Side-chain substitutions in a minibinder against molybdopterin synthase sulfur carrier subunit

A binder to this site on the molybdopterin synthase sulfur carrier subunit from Actinomycetota faces a chemically mixed surface. Aromatic and aliphatic side chains lie among charged ones, beside proline-containing loops, and covering the nonpolar groups risks stripping water from their polar neighbours.

Target sequence: MATVRLFAAARDAAGTGRDELPGDTVGDVLSAARERYGPAFEAVLGTCKIWVNGEPAGPTDSIGTADELAVLPPVSGG

Starting minibinder, 69 residues: SREAQLRAMHALAARLIRSGQRKSPEEIEDLVRVIERGLDRAARRFPRLVRRMRRELRRVARTHKRRLQ

Here is the predicted structure of the unmutated complex.
């Protein structure tokens, strides 16, 4: 299980700002997120940057129980 | 470079905090925590840059939280 933190539009679409999701890689955890939160979240996720422990991450990167995955949607100007 | 990447991460976080999307103080604190993990990992290599970025991030977060209250 990895800790997932969700912000802005991703938080709104998921209905939560924090969760724990299964997976051995970033891609696995994101697949579990798509399954748990549904298609509205999946659409938002396609626009998001993914960080692990404060650094950009890719889908094949390993992830474990001590790691934190952040879903960071793009932000329009204010 | 690592410095450029760090600056880009900080800029994105600051934009997220200042955005027009509704945020709670808890969401702002969570975002600060996420960014500070990245800053902490870079602190040995770029100590002065990280210190300045941390200070600025906390100032932006404090300012935005006041606007929510």
């Amino acid at each position: 299980m990895a800790t997932v933190r969700l912000f802005a539009a991703a938080r709104d679409a998921a209905g939560t700002g924090r969760d724990e999701l299964p997976g051995d890689t970033v891609g696995d955890v994101l697949s579990a997120a798509r399954e748990r939160y549904g298609p509205a979240f999946e659409a938002v996720l396609g626009t998001c940057k993914i960080w692990v422990n404060g650094e950009p991450a890719g889908p094949t990167d390993s992830i474990g129980t001590a790691d934190e995955l952040a879903v960071l949607p793009p932000v329009s100007g204010g | 470079s690592r410095e450029a990447q760090l600056r880009a991460m900080h800029a994105l976080a600051a934009r997220l905090i200042r955005s027009g999307q509704r945020k709670s103080p808890e969401e702002i604190e969570d975002l600060v925590r996420v960014i500070e993990r990245g800053l902490d990992r870079a602190a040995r290599r770029f100590p002065r840059l990280v210190r300045r970025m941390r200070r600025e991030l906390r100032r932006v977060a404090r300012t935005h939280k006041r606007r929510l209250q």

All structures and binding effects described here are computed, not measured. Each mutant is made from the best design so far and compared with it, and a mutation is carried forward only where stated.

1. Arg41→Val alters a residue in the binder's second helix that packs against target Glu55 and forms a salt bridge with it. With valine in place, the binder is predicted to roughly match the starting design. Val41 still touches Glu55 but cannot pair with its charge, suggesting that the salt bridge contributes little.

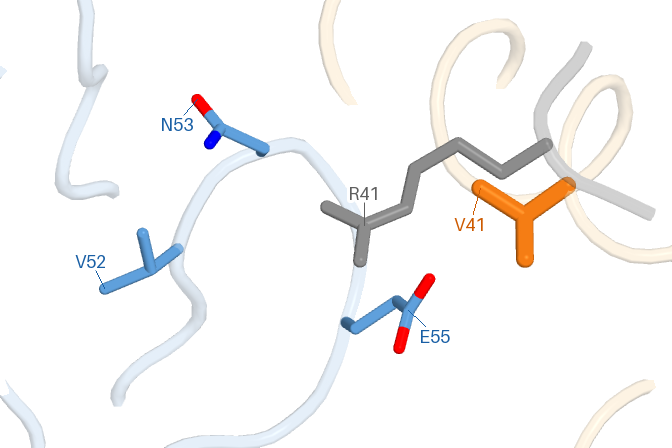
Arg41→Val, with the old side chain in gray, the new one in orange, and target Val52, Asn53 and Glu55 in blue. Only one of the repeated predictions is pictured each time, with dashes for its possible hydrogen bonds; the text goes by what most predictions agree on, which may be fewer bonds.

2. Met9→Ala shortens a first-helix side chain that lies against target Trp51 and Gly54. The prediction is essentially no change from the starting design. Ala9 still reaches Trp51, and binder Leu12 gains contact with target Leu72, which may offset the lost bulk.

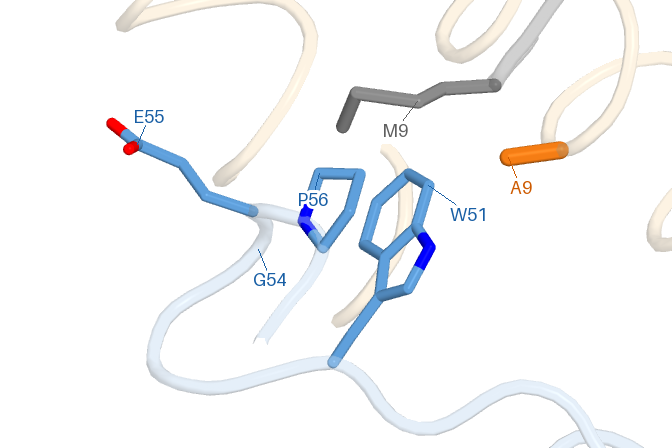
Met9→Ala beside target Trp51, Gly54, Glu55 and Pro56.

3. Leu12→Val changes a first-helix residue that only grazes target Lys49 and Trp51. The modelled interface is likely about as good as the starting one. Val12 rests against Lys49, so a smaller nonpolar side chain appears adequate in this background.

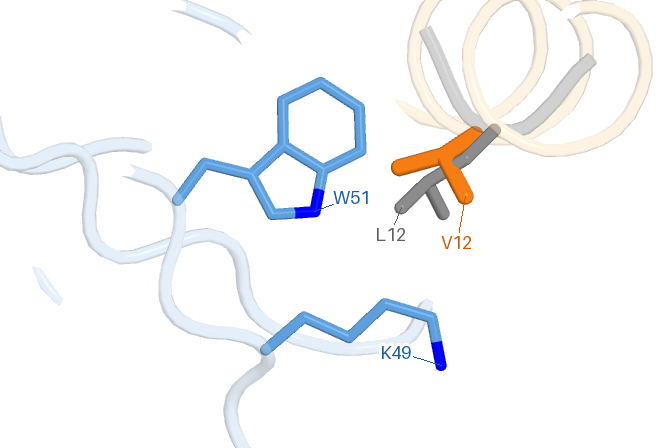
Leu12→Val with target Lys49 and Trp51.

4. Arg37→Asn replaces a second-helix arginine that lies against target Asn53 and Glu68, hydrogen-bonding to the former and forming a salt bridge with the latter. In predicted standing, the mutant is about level with the starting design. Asn37 hydrogen-bonds to Glu68, and binder Leu12 meets target Leu72. A neutral polar contact seems sufficient here.

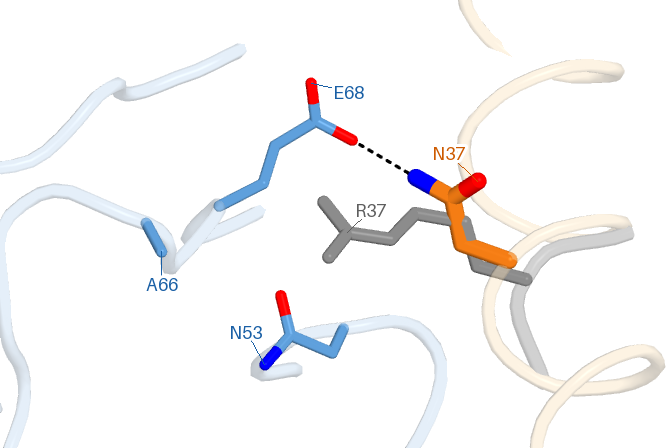
Arg37→Asn near target Asn53, Ala66 and Glu68.

5. Glu27→Tyr replaces a second-helix residue that contacts target Phe7, pairs with Arg11 and hydrogen-bonds to the Ala8 backbone. For this mutant, predicted affinity holds steady. Tyr27 keeps the packing and the backbone hydrogen bond, so the lost salt bridge appears dispensable.

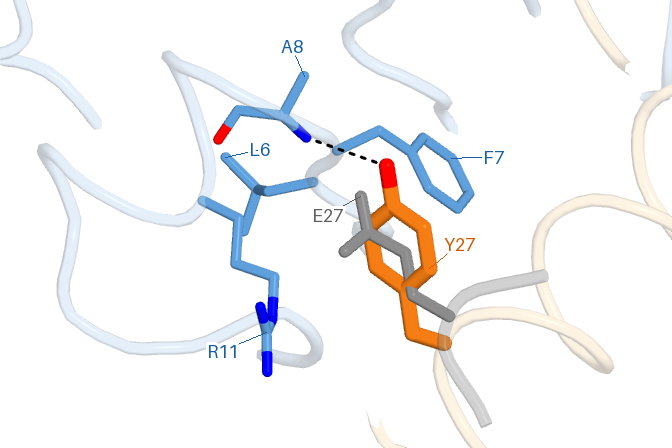
Glu27→Tyr with target Leu6, Phe7, Ala8 and Arg11.

6. Arg37→Thr puts a short, branched side chain in place of the arginine that engages target Asn53 and Glu68. Following this mutation, computed binding is largely unaltered. Thr37 sits against target Asn53 and Gly54 with neither polar interaction, implying that this position needs neither.

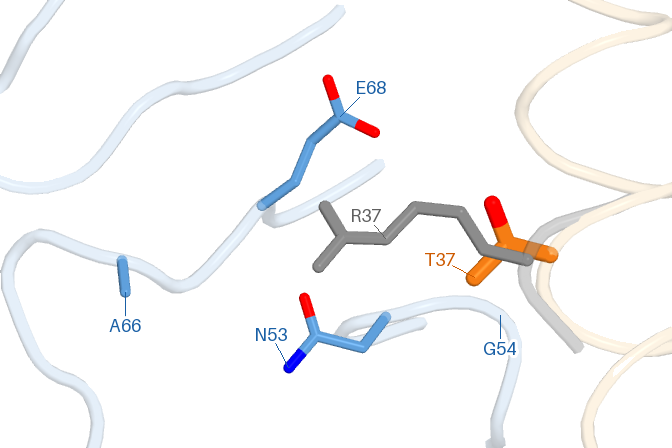
Arg37→Thr near target Asn53, Gly54, Ala66 and Glu68.

7. Arg22→Val changes a binder loop residue that has no stable contact with the target. With valine in place, the binder is predicted to outperform the starting design by a wide margin, and the mutation is carried forward. Val22 packs against target Phe7, while neighbouring binder Gln21 now contacts target Val75 and hydrogen-bonds to the backbone and side chain of Ser76. A compact nonpolar group suits the phenyl ring, but much of the gain may come from seating the loop so that Gln21 can engage.

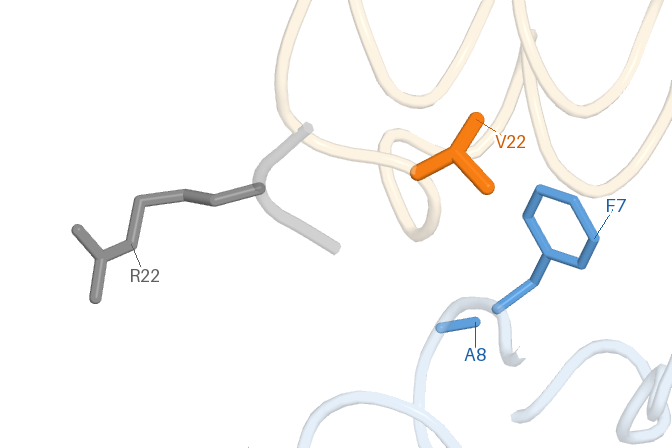
Arg22→Val beside target Phe7 and Ala8, with the previous binder superimposed on the new pose.

8. Leu16→Val shortens a first-helix residue that rests on target Val75. The prediction is a regression from the best design so far. Val16 touches target Pro73 instead, and binder Gln21 also shifts to Pro73, losing Val75 and its hydrogen bonds to Ser76. New contacts from binder Met9 to target Pro56 and binder Leu12 to Val75 do not compensate. Leucine's reach probably helps keep the two partners' loops aligned.

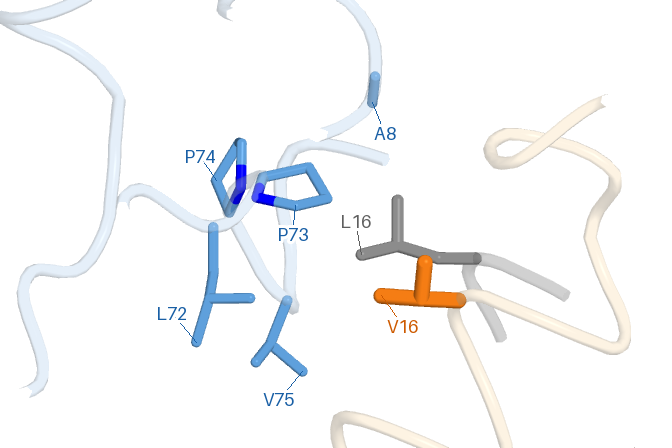
Leu16→Val with target Ala8 and Leu72 through Val75.

9. Arg2→Trp alters a residue at the start of the first helix that just brushes target Gly54, Glu55 and Pro56. The modelled interface is likely on a par with that of the best design so far. Trp2 finds no lasting partner, which presumably explains why its large ring adds nothing.

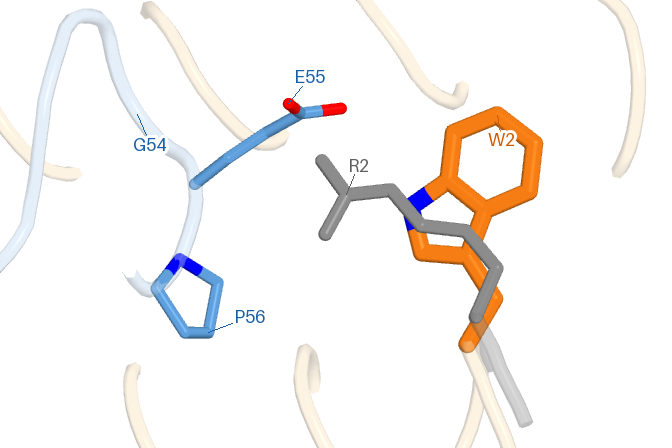
Arg2→Trp with target Gly54, Glu55 and Pro56.

10. Arg15→Gly removes a first-helix side chain that lies against target Val75. In predicted standing, the mutant outperforms the best design so far, and Gly15 is carried forward with Val22. Glycine scarcely reaches Val75, but binder Leu12 now packs against target Lys49, Trp51 and Leu72. Glycine usually destabilizes helices, so the benefit may be indirect, with the loss of a bulky side chain letting the helix settle against the target.

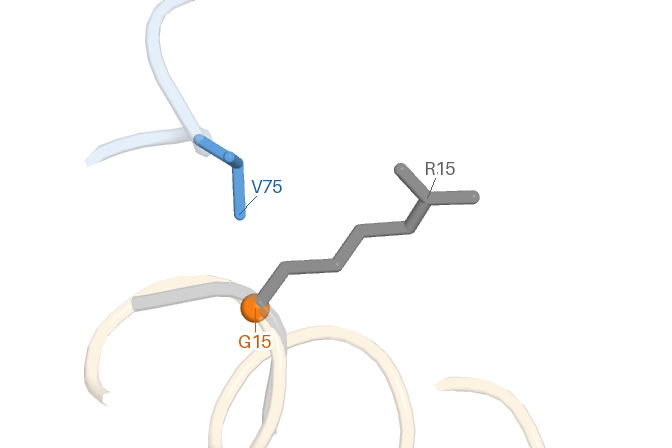
Arg15→Gly beside target Val75.

11. Glu27→Ser shortens the binder residue that engages target Phe7, Arg11 and the Ala8 backbone. For this mutant, expected affinity stays about the same. Ser27 makes only a hydrogen bond to Arg11. Binder Val22 also leaves Phe7, and binder Gln21 loses a hydrogen bond to the target Pro74 backbone, suggesting that neither contact is essential.

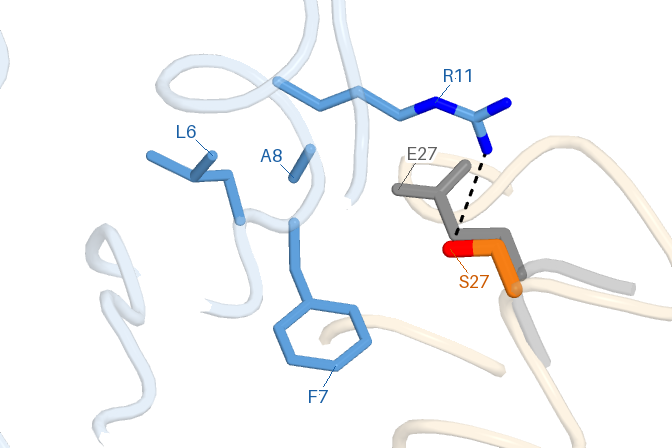
Glu27→Ser near target Leu6, Phe7, Ala8 and Arg11.

12. Glu27→Gln keeps the size of the same side chain but removes the charge that pairs with target Arg11. Following this mutation, predicted binding is essentially unchanged. Gln27 merely rests against Arg11, and the same Gln21 and Val22 contacts lapse as with serine. Together, the tyrosine, serine and glutamine results imply little preference for size or charge here.

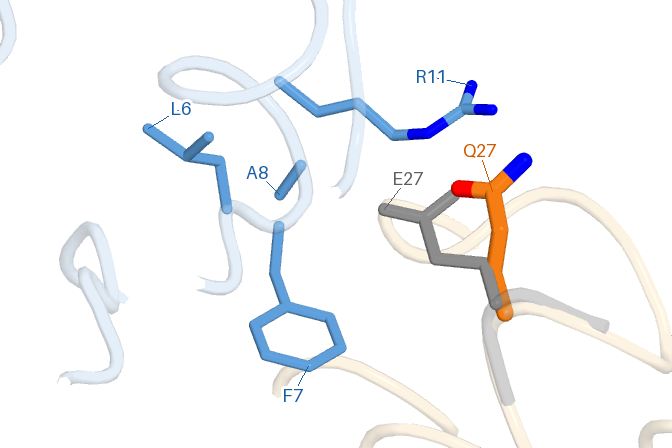
Glu27→Gln beside target Leu6, Phe7, Ala8 and Arg11.

13. Ile35→Met replaces a branched second-helix side chain that contacts target Trp51. With methionine in place, the binder is predicted to surpass the best design so far, and Met35 is carried forward. It too contacts Trp51, but the first helix repacks: binder Leu16 gains target Leu72, binder Met9 trades target Gly54 for Pro56, and binder Leu12 leaves Trp51. The flexible thioether may fit the indole ring better, although the contacts alone do not establish the cause.

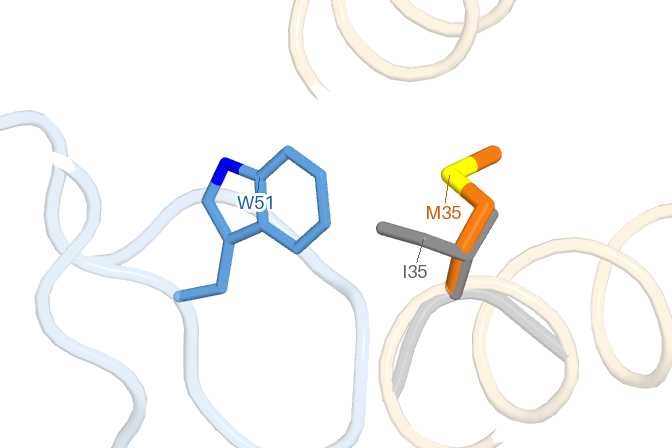
Ile35→Met with target Trp51.

14. Arg33→Asp reverses the charge of a second-helix residue that lies near target Arg5 in the starting design but now makes no persistent contact. The prediction is no appreciable change from the best design so far. Binder Asp30 gains packing against Arg5, but Asp33 itself stays unengaged, probably too peripheral for its charge to matter.

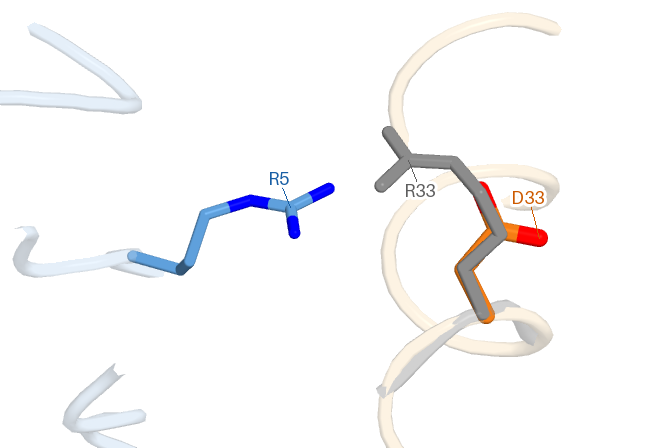
Arg33→Asp with target Arg5.

15. Ser19→Glu lengthens a first-helix residue in glancing contact with target Val75. The computed interface is likely comparable to that of the best design so far. Glu19 packs against Val75, while a salt bridge between binder Arg2 and target Glu55 disappears. Valine offers a carboxylate no polar partner, so the added contact may be worth little.

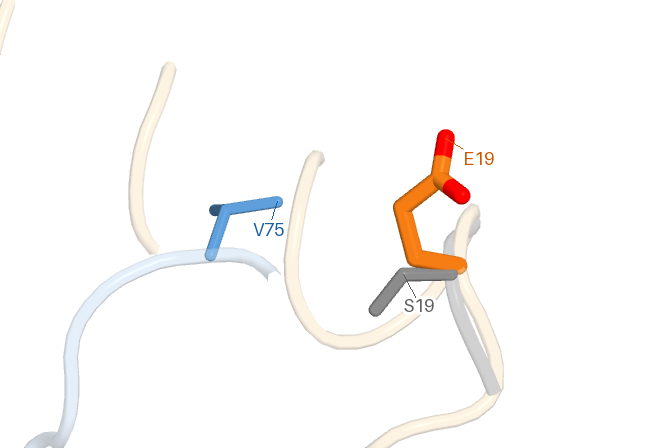
Ser19→Glu beside target Val75.

16. Gln5→Tyr introduces an aromatic ring where the first helix meets target Pro56. In predicted standing, the mutant underperforms the best design so far. Tyr5 still touches Pro56, and binder Met9 regains target Gly54, but binder Leu16 loses target Leu72. The larger side chain may nudge the helix and loosen packing farther along it.

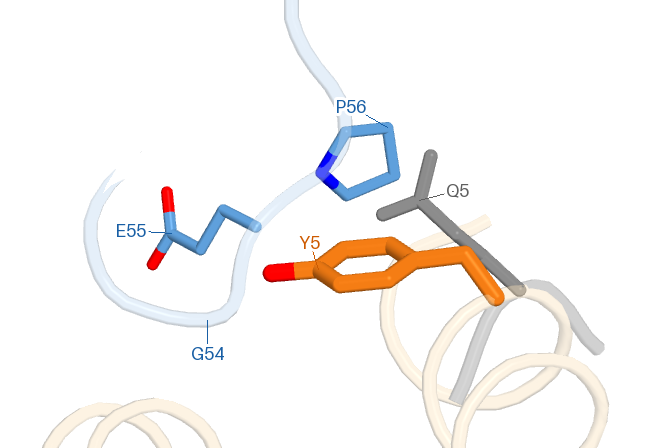
Gln5→Tyr near target Gly54, Glu55 and Pro56.

17. Leu12→Glu places a charge at a first-helix position now nestled against target Lys49, Leu72 and Pro74. For this mutant, predicted affinity declines. Glu12 touches target Lys49 and Trp51 without forming a salt bridge and gives up Leu72 and Pro74. Among other shifts, binder Arg41 loses a hydrogen bond to the target Asn53 backbone. Since valine is tolerated in the starting design, the likely cost is dehydrating a carboxylate in largely nonpolar surroundings.

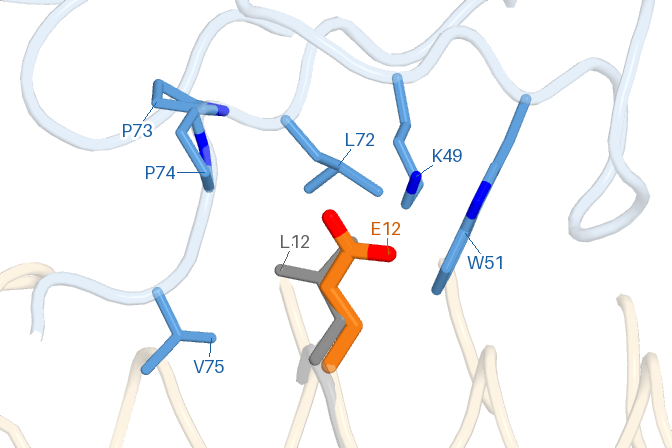
Leu12→Glu with target Lys49, Trp51 and Leu72 through Val75.

18. Arg37→Thr recurs in the current background, where the arginine still hydrogen-bonds to target Asn53 and pairs with Glu68. Following this mutation, modelled binding is about the same. Thr37 retains only packing against Asn53, again suggesting a permissive position. Binder Gln21 loses its hydrogen bond to the side chain of target Ser76 but keeps those to the backbone.

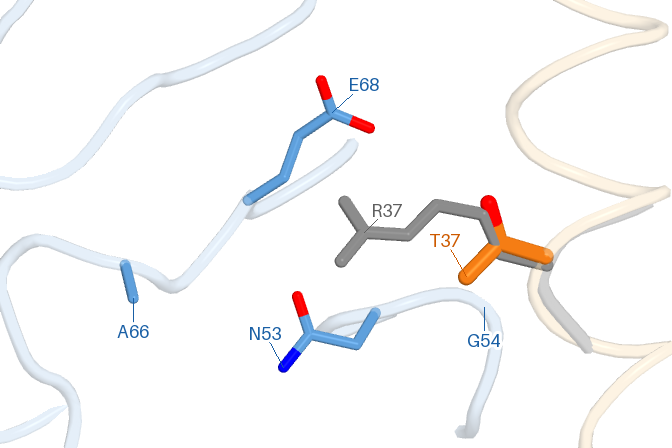
Arg37→Thr beside target Asn53, Gly54, Ala66 and Glu68.

19. Gln21→Ile replaces the binder loop residue that lies against target Val75 and Ser76 and hydrogen-bonds to the Pro74 and Ser76 backbone and the Ser76 side chain. With isoleucine in place, the binder is predicted to fall far below the best design so far. Ile21 keeps only the Val75 contact. Binder Val22 also leaves target Phe7, and binder Arg2 loses its salt bridge to target Glu55. The amide probably anchors the loop through hydrogen bonds that a hydrocarbon side chain cannot supply.

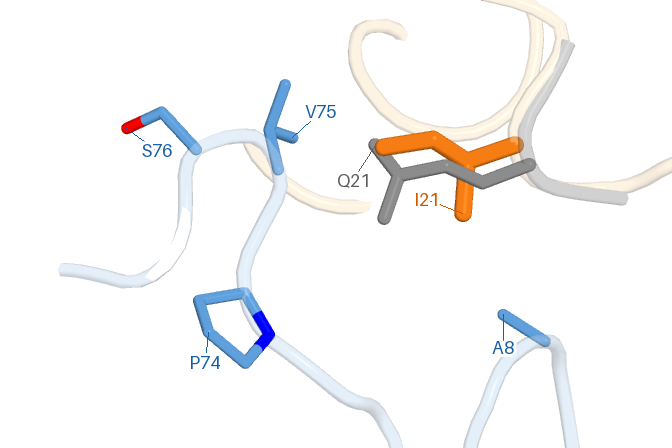
Gln21→Ile with target Ala8, Pro74, Val75 and Ser76.

The best design overall carries Arg22→Val, Arg15→Gly and Ile35→Met. It is predicted to bind far better than the starting design, and its interface is modelled with confidence.

Final sequence: SREAQLRAMHALAAGLIRSGQVKSPEEIEDLVRVMERGLDRAARRFPRLVRRMRRELRRVARTHKRRLQ

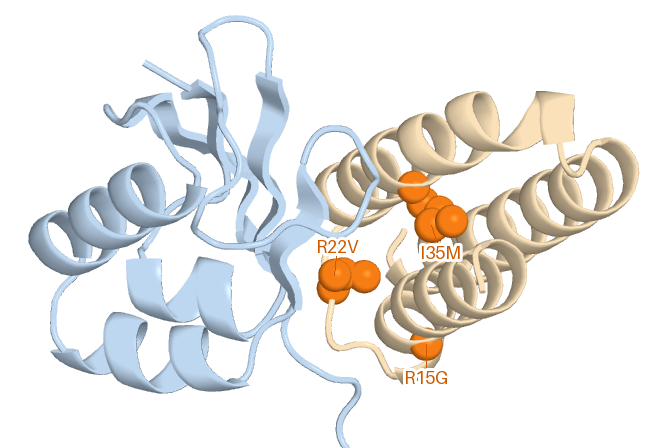
The final complex, with the target in pale blue, the binder in pale orange and the side chains that differ from the start as orange spheres.

The predictions favor a binder that covers the target's aromatic residues with nonpolar side chains and hydrogen-bonds to its Pro74–Ser76 loop. Binder Val22, Leu31 and Val34 meet target Phe7, and binder Met9, Val34 and Met35 meet target Trp51, although positions 31 and 34 are untested. The preferred binder residues are glutamine at 21 to reach the target backbone, compact valine rather than arginine at 22, and flexible methionine at 35. Along the first helix, the predictions favor a nonpolar residue at 12, the full length of leucine at 16, and glycine over arginine at 15.

Individual salt bridges from binder positions 27, 37 and 41 appear replaceable, and positions 2, 9, 19 and 33 tolerate the mutations tried. The changes to avoid, by these predictions, are a bulky ring at 5, a negative charge at 12, a shorter branched residue at 16 and, above all, a purely nonpolar replacement for the amide at 21.